# Side-chain edits in a minibinder against a ubiquitin-like domain-containing protein

The target was a ubiquitin-like domain-containing protein from Paenibacillaceae, possibly a single domain of it. Its site combined exposed strand edges with neighbouring loops and helices.

Target sequence: MAVKKEQLVKVVNNMPVGGLGIDNQEGKIKILRKPGTSINVSHDDIWHIFNSCKMIQKGHLYIDDKSMRQELGLEDGDTVDVNSLSREELKEVVTAGNIEELKKLFGADLSQGTKEKIVILAREQYKESSIDAKILKLIETETGMPVAQENGEAVSDVNDVKSTKVPLKTK

Starting minibinder, 63 residues: MRKTFKDKDIENALKLAKEWLSQGYVDDLNDVFFIIRPTDEGYTLTVATEEELEDFADIEIED

Modelled complex:
């Protein structure tokens, strides 16, 4: 079912980090302050954005309407453009522990922004809980970005506690 | 610190912006706004802090 011409469509800041400014046809700049913030825009504004820049196609702006995503060609039956996934959909893939599904994701032509979102989501999970070592390695290999080492977490306590006892002069 | 990048490819404009920011201009990329405008030749990407947004006419900010 196509989106009606008068219908407003929710669009979401889908950036890895930071605010997103979009220029709609009304001569205004709408600022989506942080990832996950949203506005409602017209059907015509969506087509203008889609035709004039690649922020939707590269996954910087998420279209929160299935009919509209289908109209834009981002979804077709059981196939979906992986760069058009919401941050929440990516999080489900990254955190599910299903390495085969994650390999399917990396088999597509991922935008840099999508790769960055995957890494951010993996780093968040790594901080909160464990992550499967095979999944961690796959993400680091496919994105070229560190997950376990991003926070500067050193392994020096593990390797380099070779300090001999040092005589204390004050005692 | 406000800077504008021009490029035919939005992902390349973002790459250039992030490389520029990595020179120590911003501690946290979450404090930065990426404002994308199409042009006849491609895109302009303006990187701005919240304070610098005051220079933009007709801004609407959504939390």
């Amino acid at each position: 079912m196509a989106v009606k011409k008068e219908q407003l469509v929710k669009v979401v800041n889908n950036m890895p980090v930071g605010g997103l400014g979009i220029d709609n046809q009304e001569g205004k700049i709408k600022i989506l302050r942080k990832p996950g913030t949203s506005i409602n825009v017209s059907h015509d504004d969506i087509w203008h954005i889609f035709n004039s820049c690649k922020m939707i196609q590269k996954g910087h702006l998420y279209i929160d309407d299935k009919s509209m995503r289908q109209e834009l060609g981002l979804e077709d039956g059981d196939t979906v453009d992986v760069n058009s996934l919401s941050r929440e959909e990516l999080k489900e893939v990254v955190t599910a522990g299903n390495i085969e599904e994650l390999k399917k994701l990396f088999g597509a032509d991922l935008s840099q922004g999508t790769k960055e979102k995957i890494v951010i989501l993996a780093r968040e999970q790594y901080k909160e809980s464990s992550i499967d070592a095979k999944i961690l390695k796959l993400i680091e290999t496919e994105t070229g970005m560190p997950v376990a080492q991003e926070n500067g977490e050193a392994v020096s306590d593990v390797n380099d506690v070779k300090s001999t006892k040092v005589p204390l002069k004050t005692k | 610190m406000r800077k504008t990048f021009k490029d035919k490819d939005i992902e390349n404009a973002l790459k250039l912006a992030k490389e520029w920011l990595s020179q120590g201009y911003v501690d946290d990329l979450n404090d930065v706004f990426f404002i994308i405008r199409p042009t006849d030749e491609g895109y302009t990407l303006t990187v701005a802090t919240e304070e610098e947004l005051e220079d933009f006419a007709d801004i609407e900010i959504e939390d």

All structures and effects on binding were predictions from evaluating computer-modelled interfaces, and none was measured.

Initially, binder helix 1 lay against target Lys54, Lys58, His60 and Glu116. Binder strand 2 paired with the backbone of target Gly19 and Gly21, and strand 4 with target Ile29 and Ile31. Each step edited the incumbent, the best binder so far, and its edits were carried forward only if the variant ranked higher.

## The paired strands and helix 1

Step 1, R37E with I61P, left predicted binding about the same. Binder Glu37 still touched target Ile29 but sat near the like charge of Asp23, and the proline gave up packing on target Ile31. A new backbone hydrogen bond from binder Ile36 to target Asp23 may have compensated.

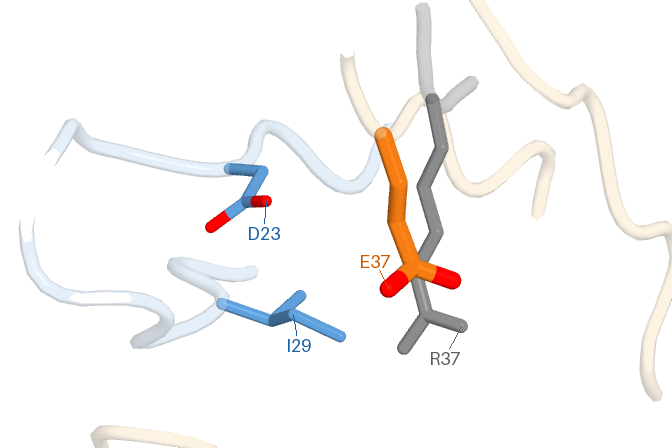
R37E beside target Asp23 and Ile29, with the old side chain gray, the new one orange and target residues blue. In every panel, a dashed line is a polar contact in that particular model; the text goes by what most predictions agree on, which may be fewer bonds.

Step 2 combined L14F and E60D, giving a better predicted binder that became the incumbent. Binder Leu14 had touched only target His60, whereas phenylalanine also reached Met15. Binder Asp60 kept the strand pairing but lost the salt bridges to target Lys28 and Lys30. The ring's broader nonpolar contact was a plausible source of the gain, though neither edit was tested alone.

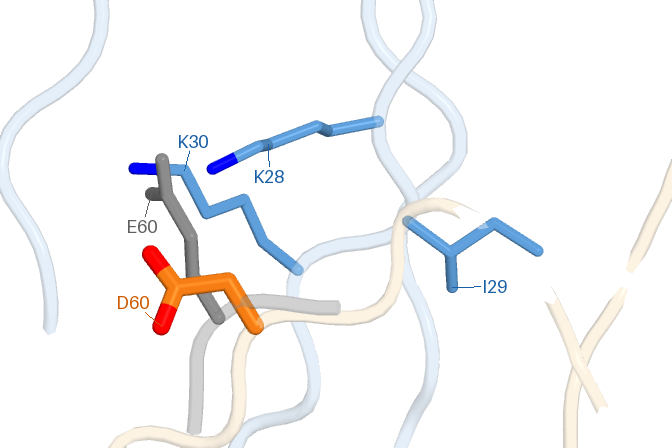
E60D beside target Lys28, Ile29 and Lys30.

With F14L and L29E in step 3, predicted binding was far weaker. The return to leucine removed the contact with target Met15. Binder Glu29 remained against target Val17, probably a poor setting for a charge that needs water or a polar partner.

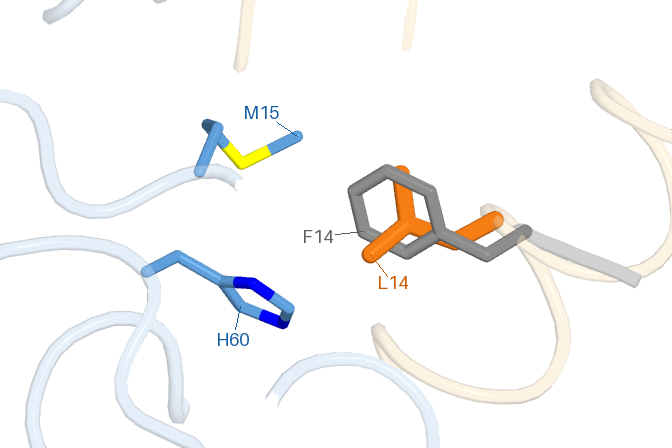
F14L near target Met15 and His60.

Step 4 paired E11I with L29E and ranked far lower. Binder Glu11 had rested against target Lys58, Ser111 and Gln112 and hydrogen-bonded to the Gln112 backbone, which an isoleucine side chain cannot do. The variant could not be placed reliably, so its contacts were unknown.

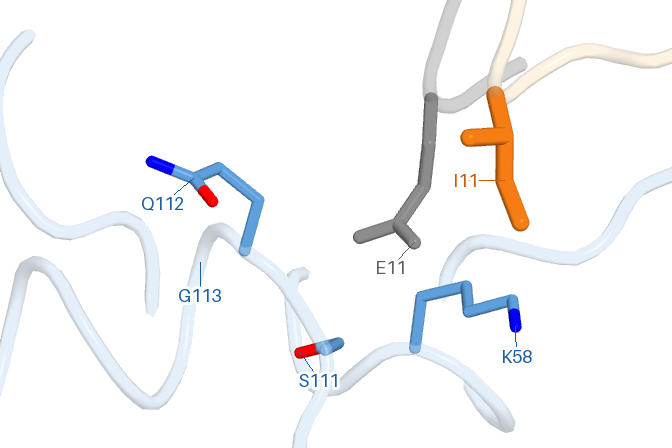
E11I with target Lys58, Ser111 and Gln112.

E11F and I61M, in step 5, made a far poorer predicted binder. Again no dependable arrangement emerged. Phenylalanine removed the same carboxylate, while methionine replaced a branched side chain that had lain against target Ile31 and Arg33.

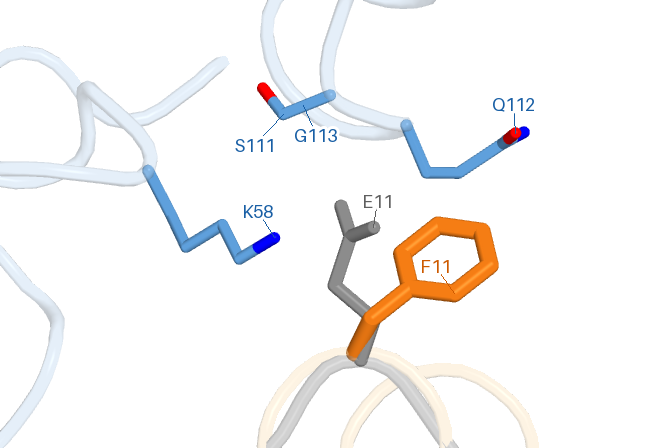
E11F laid onto the earlier pose, near target Lys58, Ser111 and Gln112.

## Nonpolar contacts around target Met15, Ile31 and Met55

Step 6 introduced F14L, I36M, R37M and D58Y, and was predicted to bind worse. Binder Met36 extended its contacts beyond target Met55 to Met15, Leu20 and His60, and binder Tyr58 preserved the aspartate's contacts. Losing the ring against target Met15 and the arginine's salt bridge to target Asp23 may have outweighed the added packing.

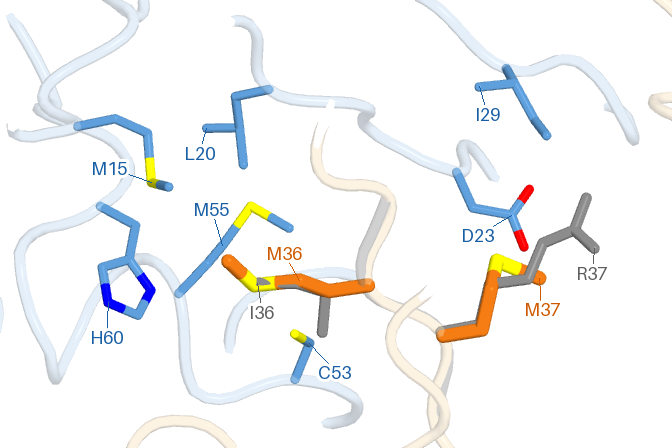
I36M and R37M among target Met15, Leu20, Asp23, Met55 and His60.

In step 7, F14P with I61K ranked far lower, and the variant had no trustworthy placement. Proline lacks both the aromatic surface and the backbone hydrogen used to bond within a helix, so it probably disturbed helix 1. Lysine added a charge where isoleucine had met target Ile31.

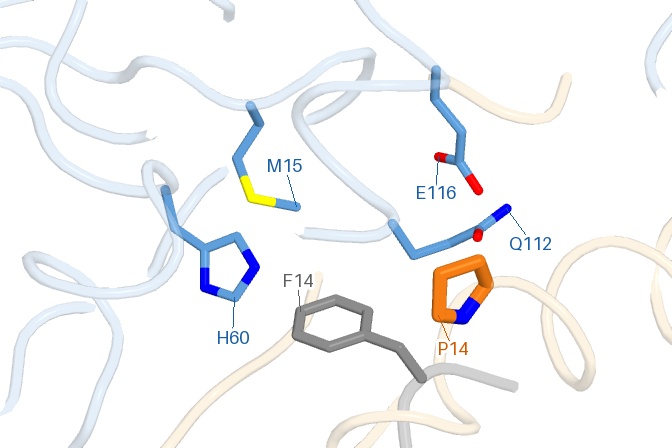
F14P superimposed on the earlier pose, beside target Met15 and His60.

Predicted binding was also far weaker after step 8, comprising I10E, F14L, D60E and I61L. Binder Glu10 gained a hydrogen bond to the backbone of target Lys54, but packing thinned elsewhere. Binder Leu14 only grazed target His60, and binder positions 36, 60 and 61 lost contact with target Met55, Lys30 and Arg33, respectively. The new bond apparently could not offset this.

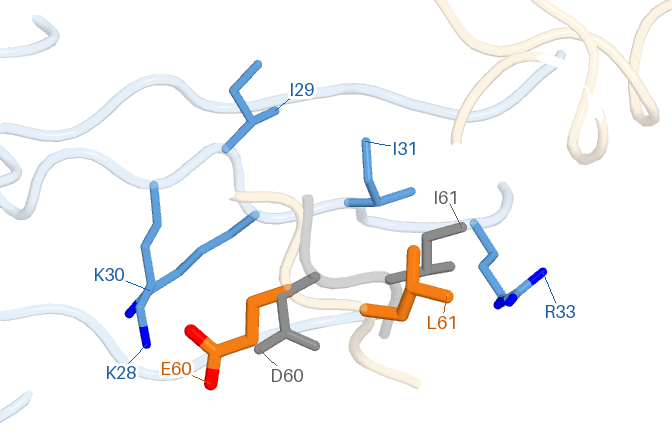
D60E and I61L along target Ile29, Lys30, Ile31 and Arg33.

Step 9, I36D with I61T, gave a poorer predicted binder. The two isoleucines had packed against target Met55 and against Ile31 and Arg33, while their replacements made only glancing contacts. Smaller, polar side chains probably covered these surfaces less well.

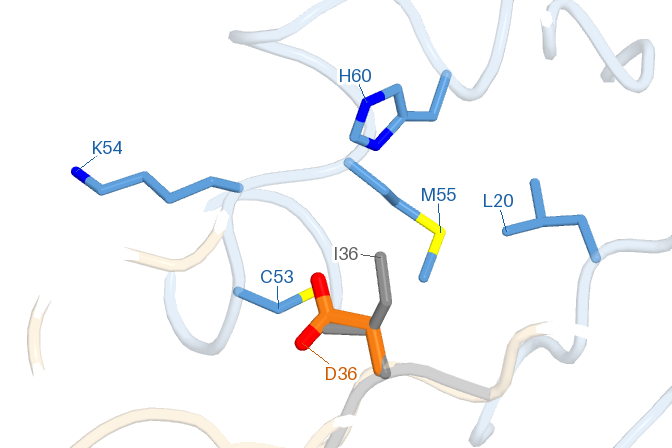
I36D near target Cys53, Lys54 and Met55.

The step 10 variant carried I10F, E11R, I36L and R37Y and was predicted to bind far worse. Its position on the target was unresolved. In the old arrangement, binder Arg11 would have faced the like charge of target Lys58, and tyrosine could not have kept the salt bridge to target Asp23.

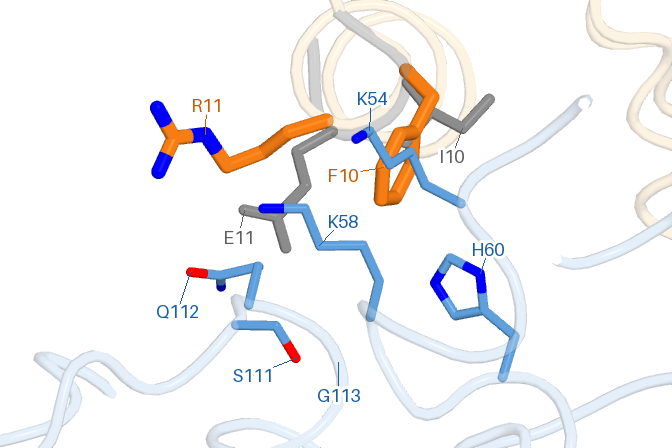
E11R and I10F laid onto the earlier pose, with target Lys54, Lys58 and His60.

I36L and E50A ranked lower in step 11. Binder Leu36 retained target Met55 and added Cys53, but alanine abolished the salt bridge from binder Glu50 to target Arg33. Binder Tyr43 also stopped packing against target Lys54, so either the missing charge or local repacking could have contributed.

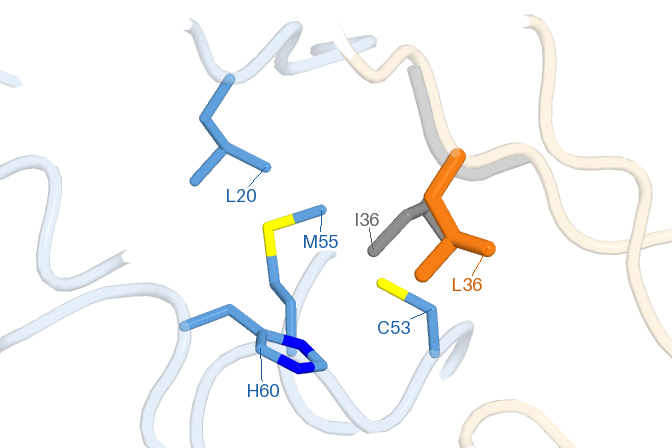
I36L among target Leu20, Cys53, Met55 and His60.

## The binder's C-terminus and the target helices

Step 12 made K18M, F34H, I35M and D63G, and the ranking was essentially unchanged. Salt bridges to target Glu116 and Arg33 disappeared, and binder Met35 lost the packing on target Ile29. Binder His34 kept the strand pairing and contact with target Met15 while adding a hydrogen bond to the target Gly19 backbone, perhaps balancing those losses.

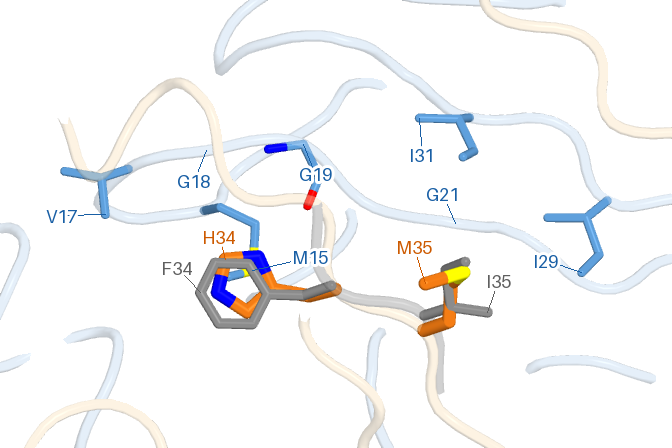
F34H and I35M beside target Met15, Gly19, Gly21 and Ile29.

Step 13, I10L with D63N, was predicted to bind better and became the incumbent. Binder Leu10 settled against target Lys54, which isoleucine had only brushed, while binder Asn63 touched target Arg33 without the former salt bridge. Binder Ile36 gained contact with target Leu20, and hydrogen bonds returned from binder Ile36 and Tyr43 to the backbones of target Gly21 and Lys54. Together these suggested a closer fit.

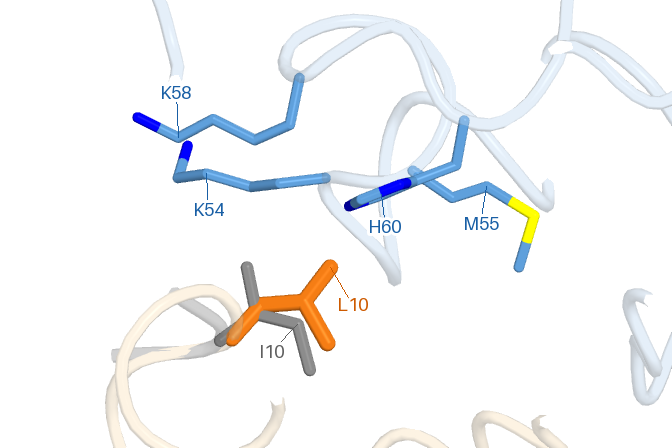
I10L near target Lys54, Met55, Lys58 and His60.

In step 14, E11I and F56Y produced a far poorer predicted binder, with no reliable model of the complex. Isoleucine could supply neither the glutamate's salt bridge to target Lys58 nor its hydrogen bond to Gln112. Tyrosine added a hydroxyl to a ring that had touched target Ile29, and its share of the effect was unknown.

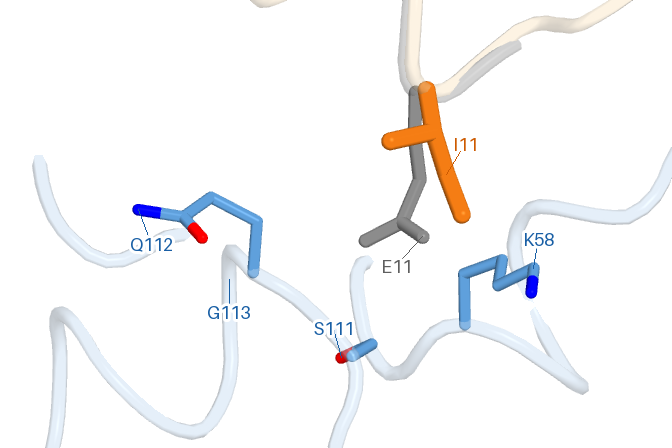
E11I overlaid on the earlier pose, beside target Lys58, Ser111 and Gln112.

Step 15 combined E11D, K18E, I36V and Y43P and ranked far lower. Binder Asp11 kept the salt bridge to target Lys58, and the valine still touched target Met55. The likelier costs were binder Glu18, which put a like charge beside target Glu116, and the proline, which lost the tyrosine's contacts with target Cys53 and Lys54.

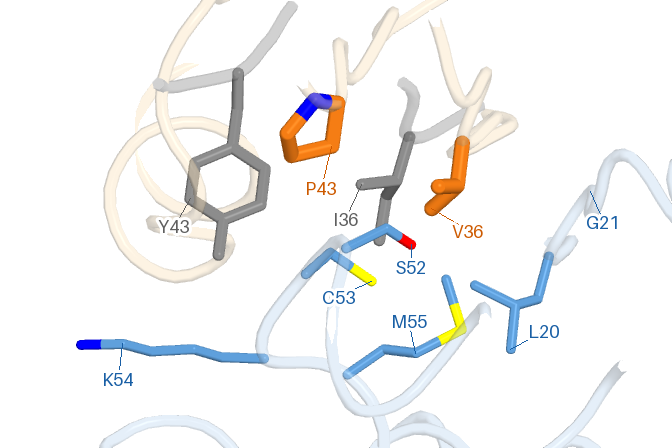
I36V and Y43P with target Ser52, Cys53, Lys54 and Met55.

After E11L and I36N in step 16, predicted binding was far weaker. The binder adopted a different pose: its Leu11 no longer met target Lys58, and its Asn36 left target Leu20 and Met55 to hydrogen-bond with the target backbone at Val17 and Gly19. Reversing the polarity of both positions apparently undermined the original fit.

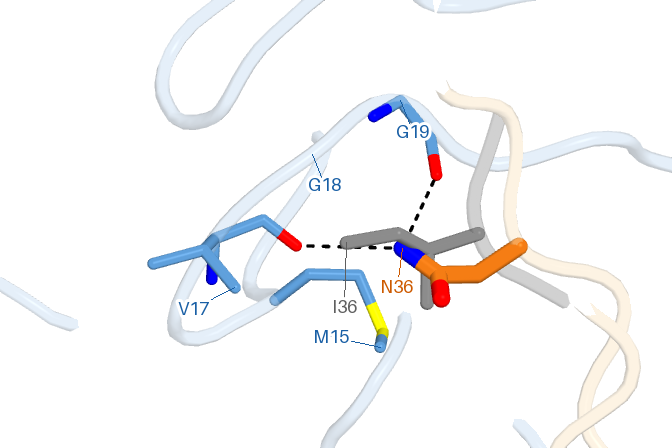
I36N near target Met15, Val17 and Gly19, with the old binder laid onto the new pose.

Step 17 brought E11D, K15I, Y25H and T49D, ranked higher and replaced the incumbent. Binder Asp11 preserved the salt bridge to target Lys58 and the hydrogen bond to Gln112, and now packed against that glutamine too. Binder Ile15 also reached it, where lysine had made no lasting contact. The two loop positions had no steady target contact before or after, making the helix edits the likelier contributors.

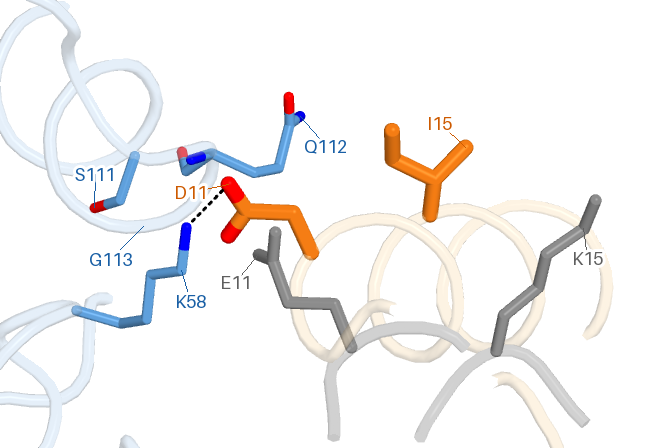
E11D and K15I beside target Lys58, Ser111 and Gln112.

## Strand 4 and the binder helices

E50L with D60W, in step 18, left predicted binding roughly level. Salt bridges to target Arg33 and Lys30 were lost, but binder Trp60 maintained the backbone pairing with target Ile29 and Ile31. This edge therefore seemed to depend more on its backbone than on those charges.

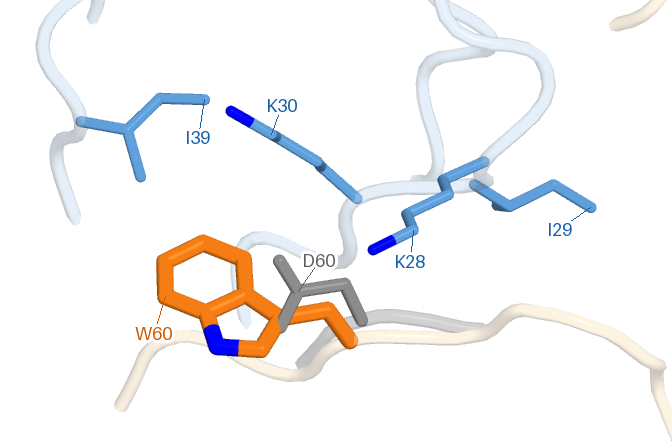
D60W near target Lys28, Ile29, Lys30 and Ile39.

Step 19, with L10E, F14L, D27E and I61L, was predicted to bind far worse. Binder Glu10 hydrogen-bonded to the target Lys54 backbone, but binder Leu14 only skimmed target Met15 and His60. Binder Leu61 and Ile35 lost target Ile31, and binder Ile36 lost target Leu20 and Met55, while binder position 27 still made no steady contact. As in step 8, which shared three edits, loosened packing was the probable cause.

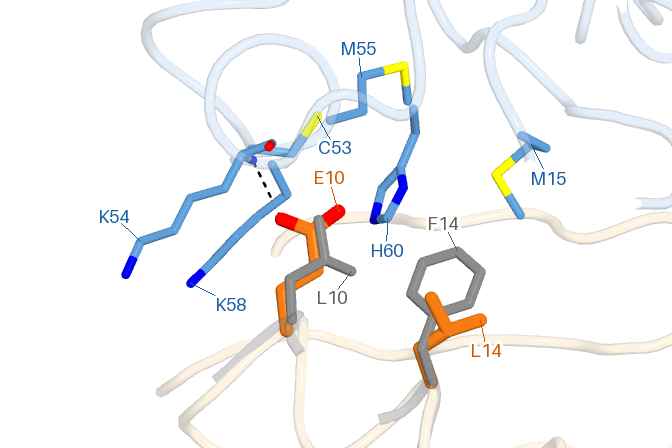
L10E and F14L among target Met15, Lys54, Met55 and His60.

## The whole interface

The best design was that of step 17, a far better predicted binder than the start, with a confidently modelled interface. It carried I10L, E11D, L14F, K15I, Y25H, T49D, E60D and D63N.

Final sequence: MRKTFKDKDLDNAFILAKEWLSQGHVDDLNDVFFIIRPTDEGYTLTVADEEELEDFADIDIEN

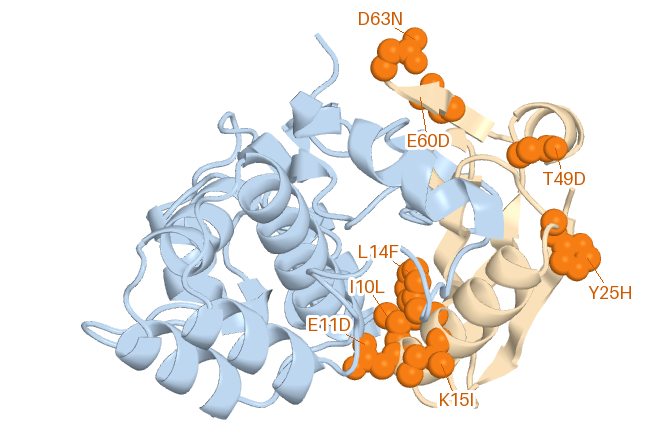
The final complex, with the target pale blue, the binder pale orange and side chains that differ from the start as orange spheres.

The predictions favored a binder that paired with both target strand edges, through binder positions 32 and 34 at target Gly19 and Gly21, and positions 58, 60 and 62 at target Ile29, Ile31 and Arg33. Around this backbone they favored nonpolar binder side chains: Phe14 on target Met15 and His60, Leu10 on Lys54, Ile15 on Gln112, Leu29 on Val17, Ile36 on Leu20 and Met55, and Ile61 on Ile31. The clearest polar preference was for aspartate or glutamate at binder position 11, facing target Lys58 and Gln112. Every variant without one shifted or could not be placed, whereas salt bridges from binder positions 50, 60 and 63 appeared dispensable in some combinations.

The predictions disfavored nonpolar or basic residues at binder position 11, leucine at 14, proline at 14 or 43, and acids at 10, 18, 29 or 36. Because edits always came in groups, each of these preferences remained an inference.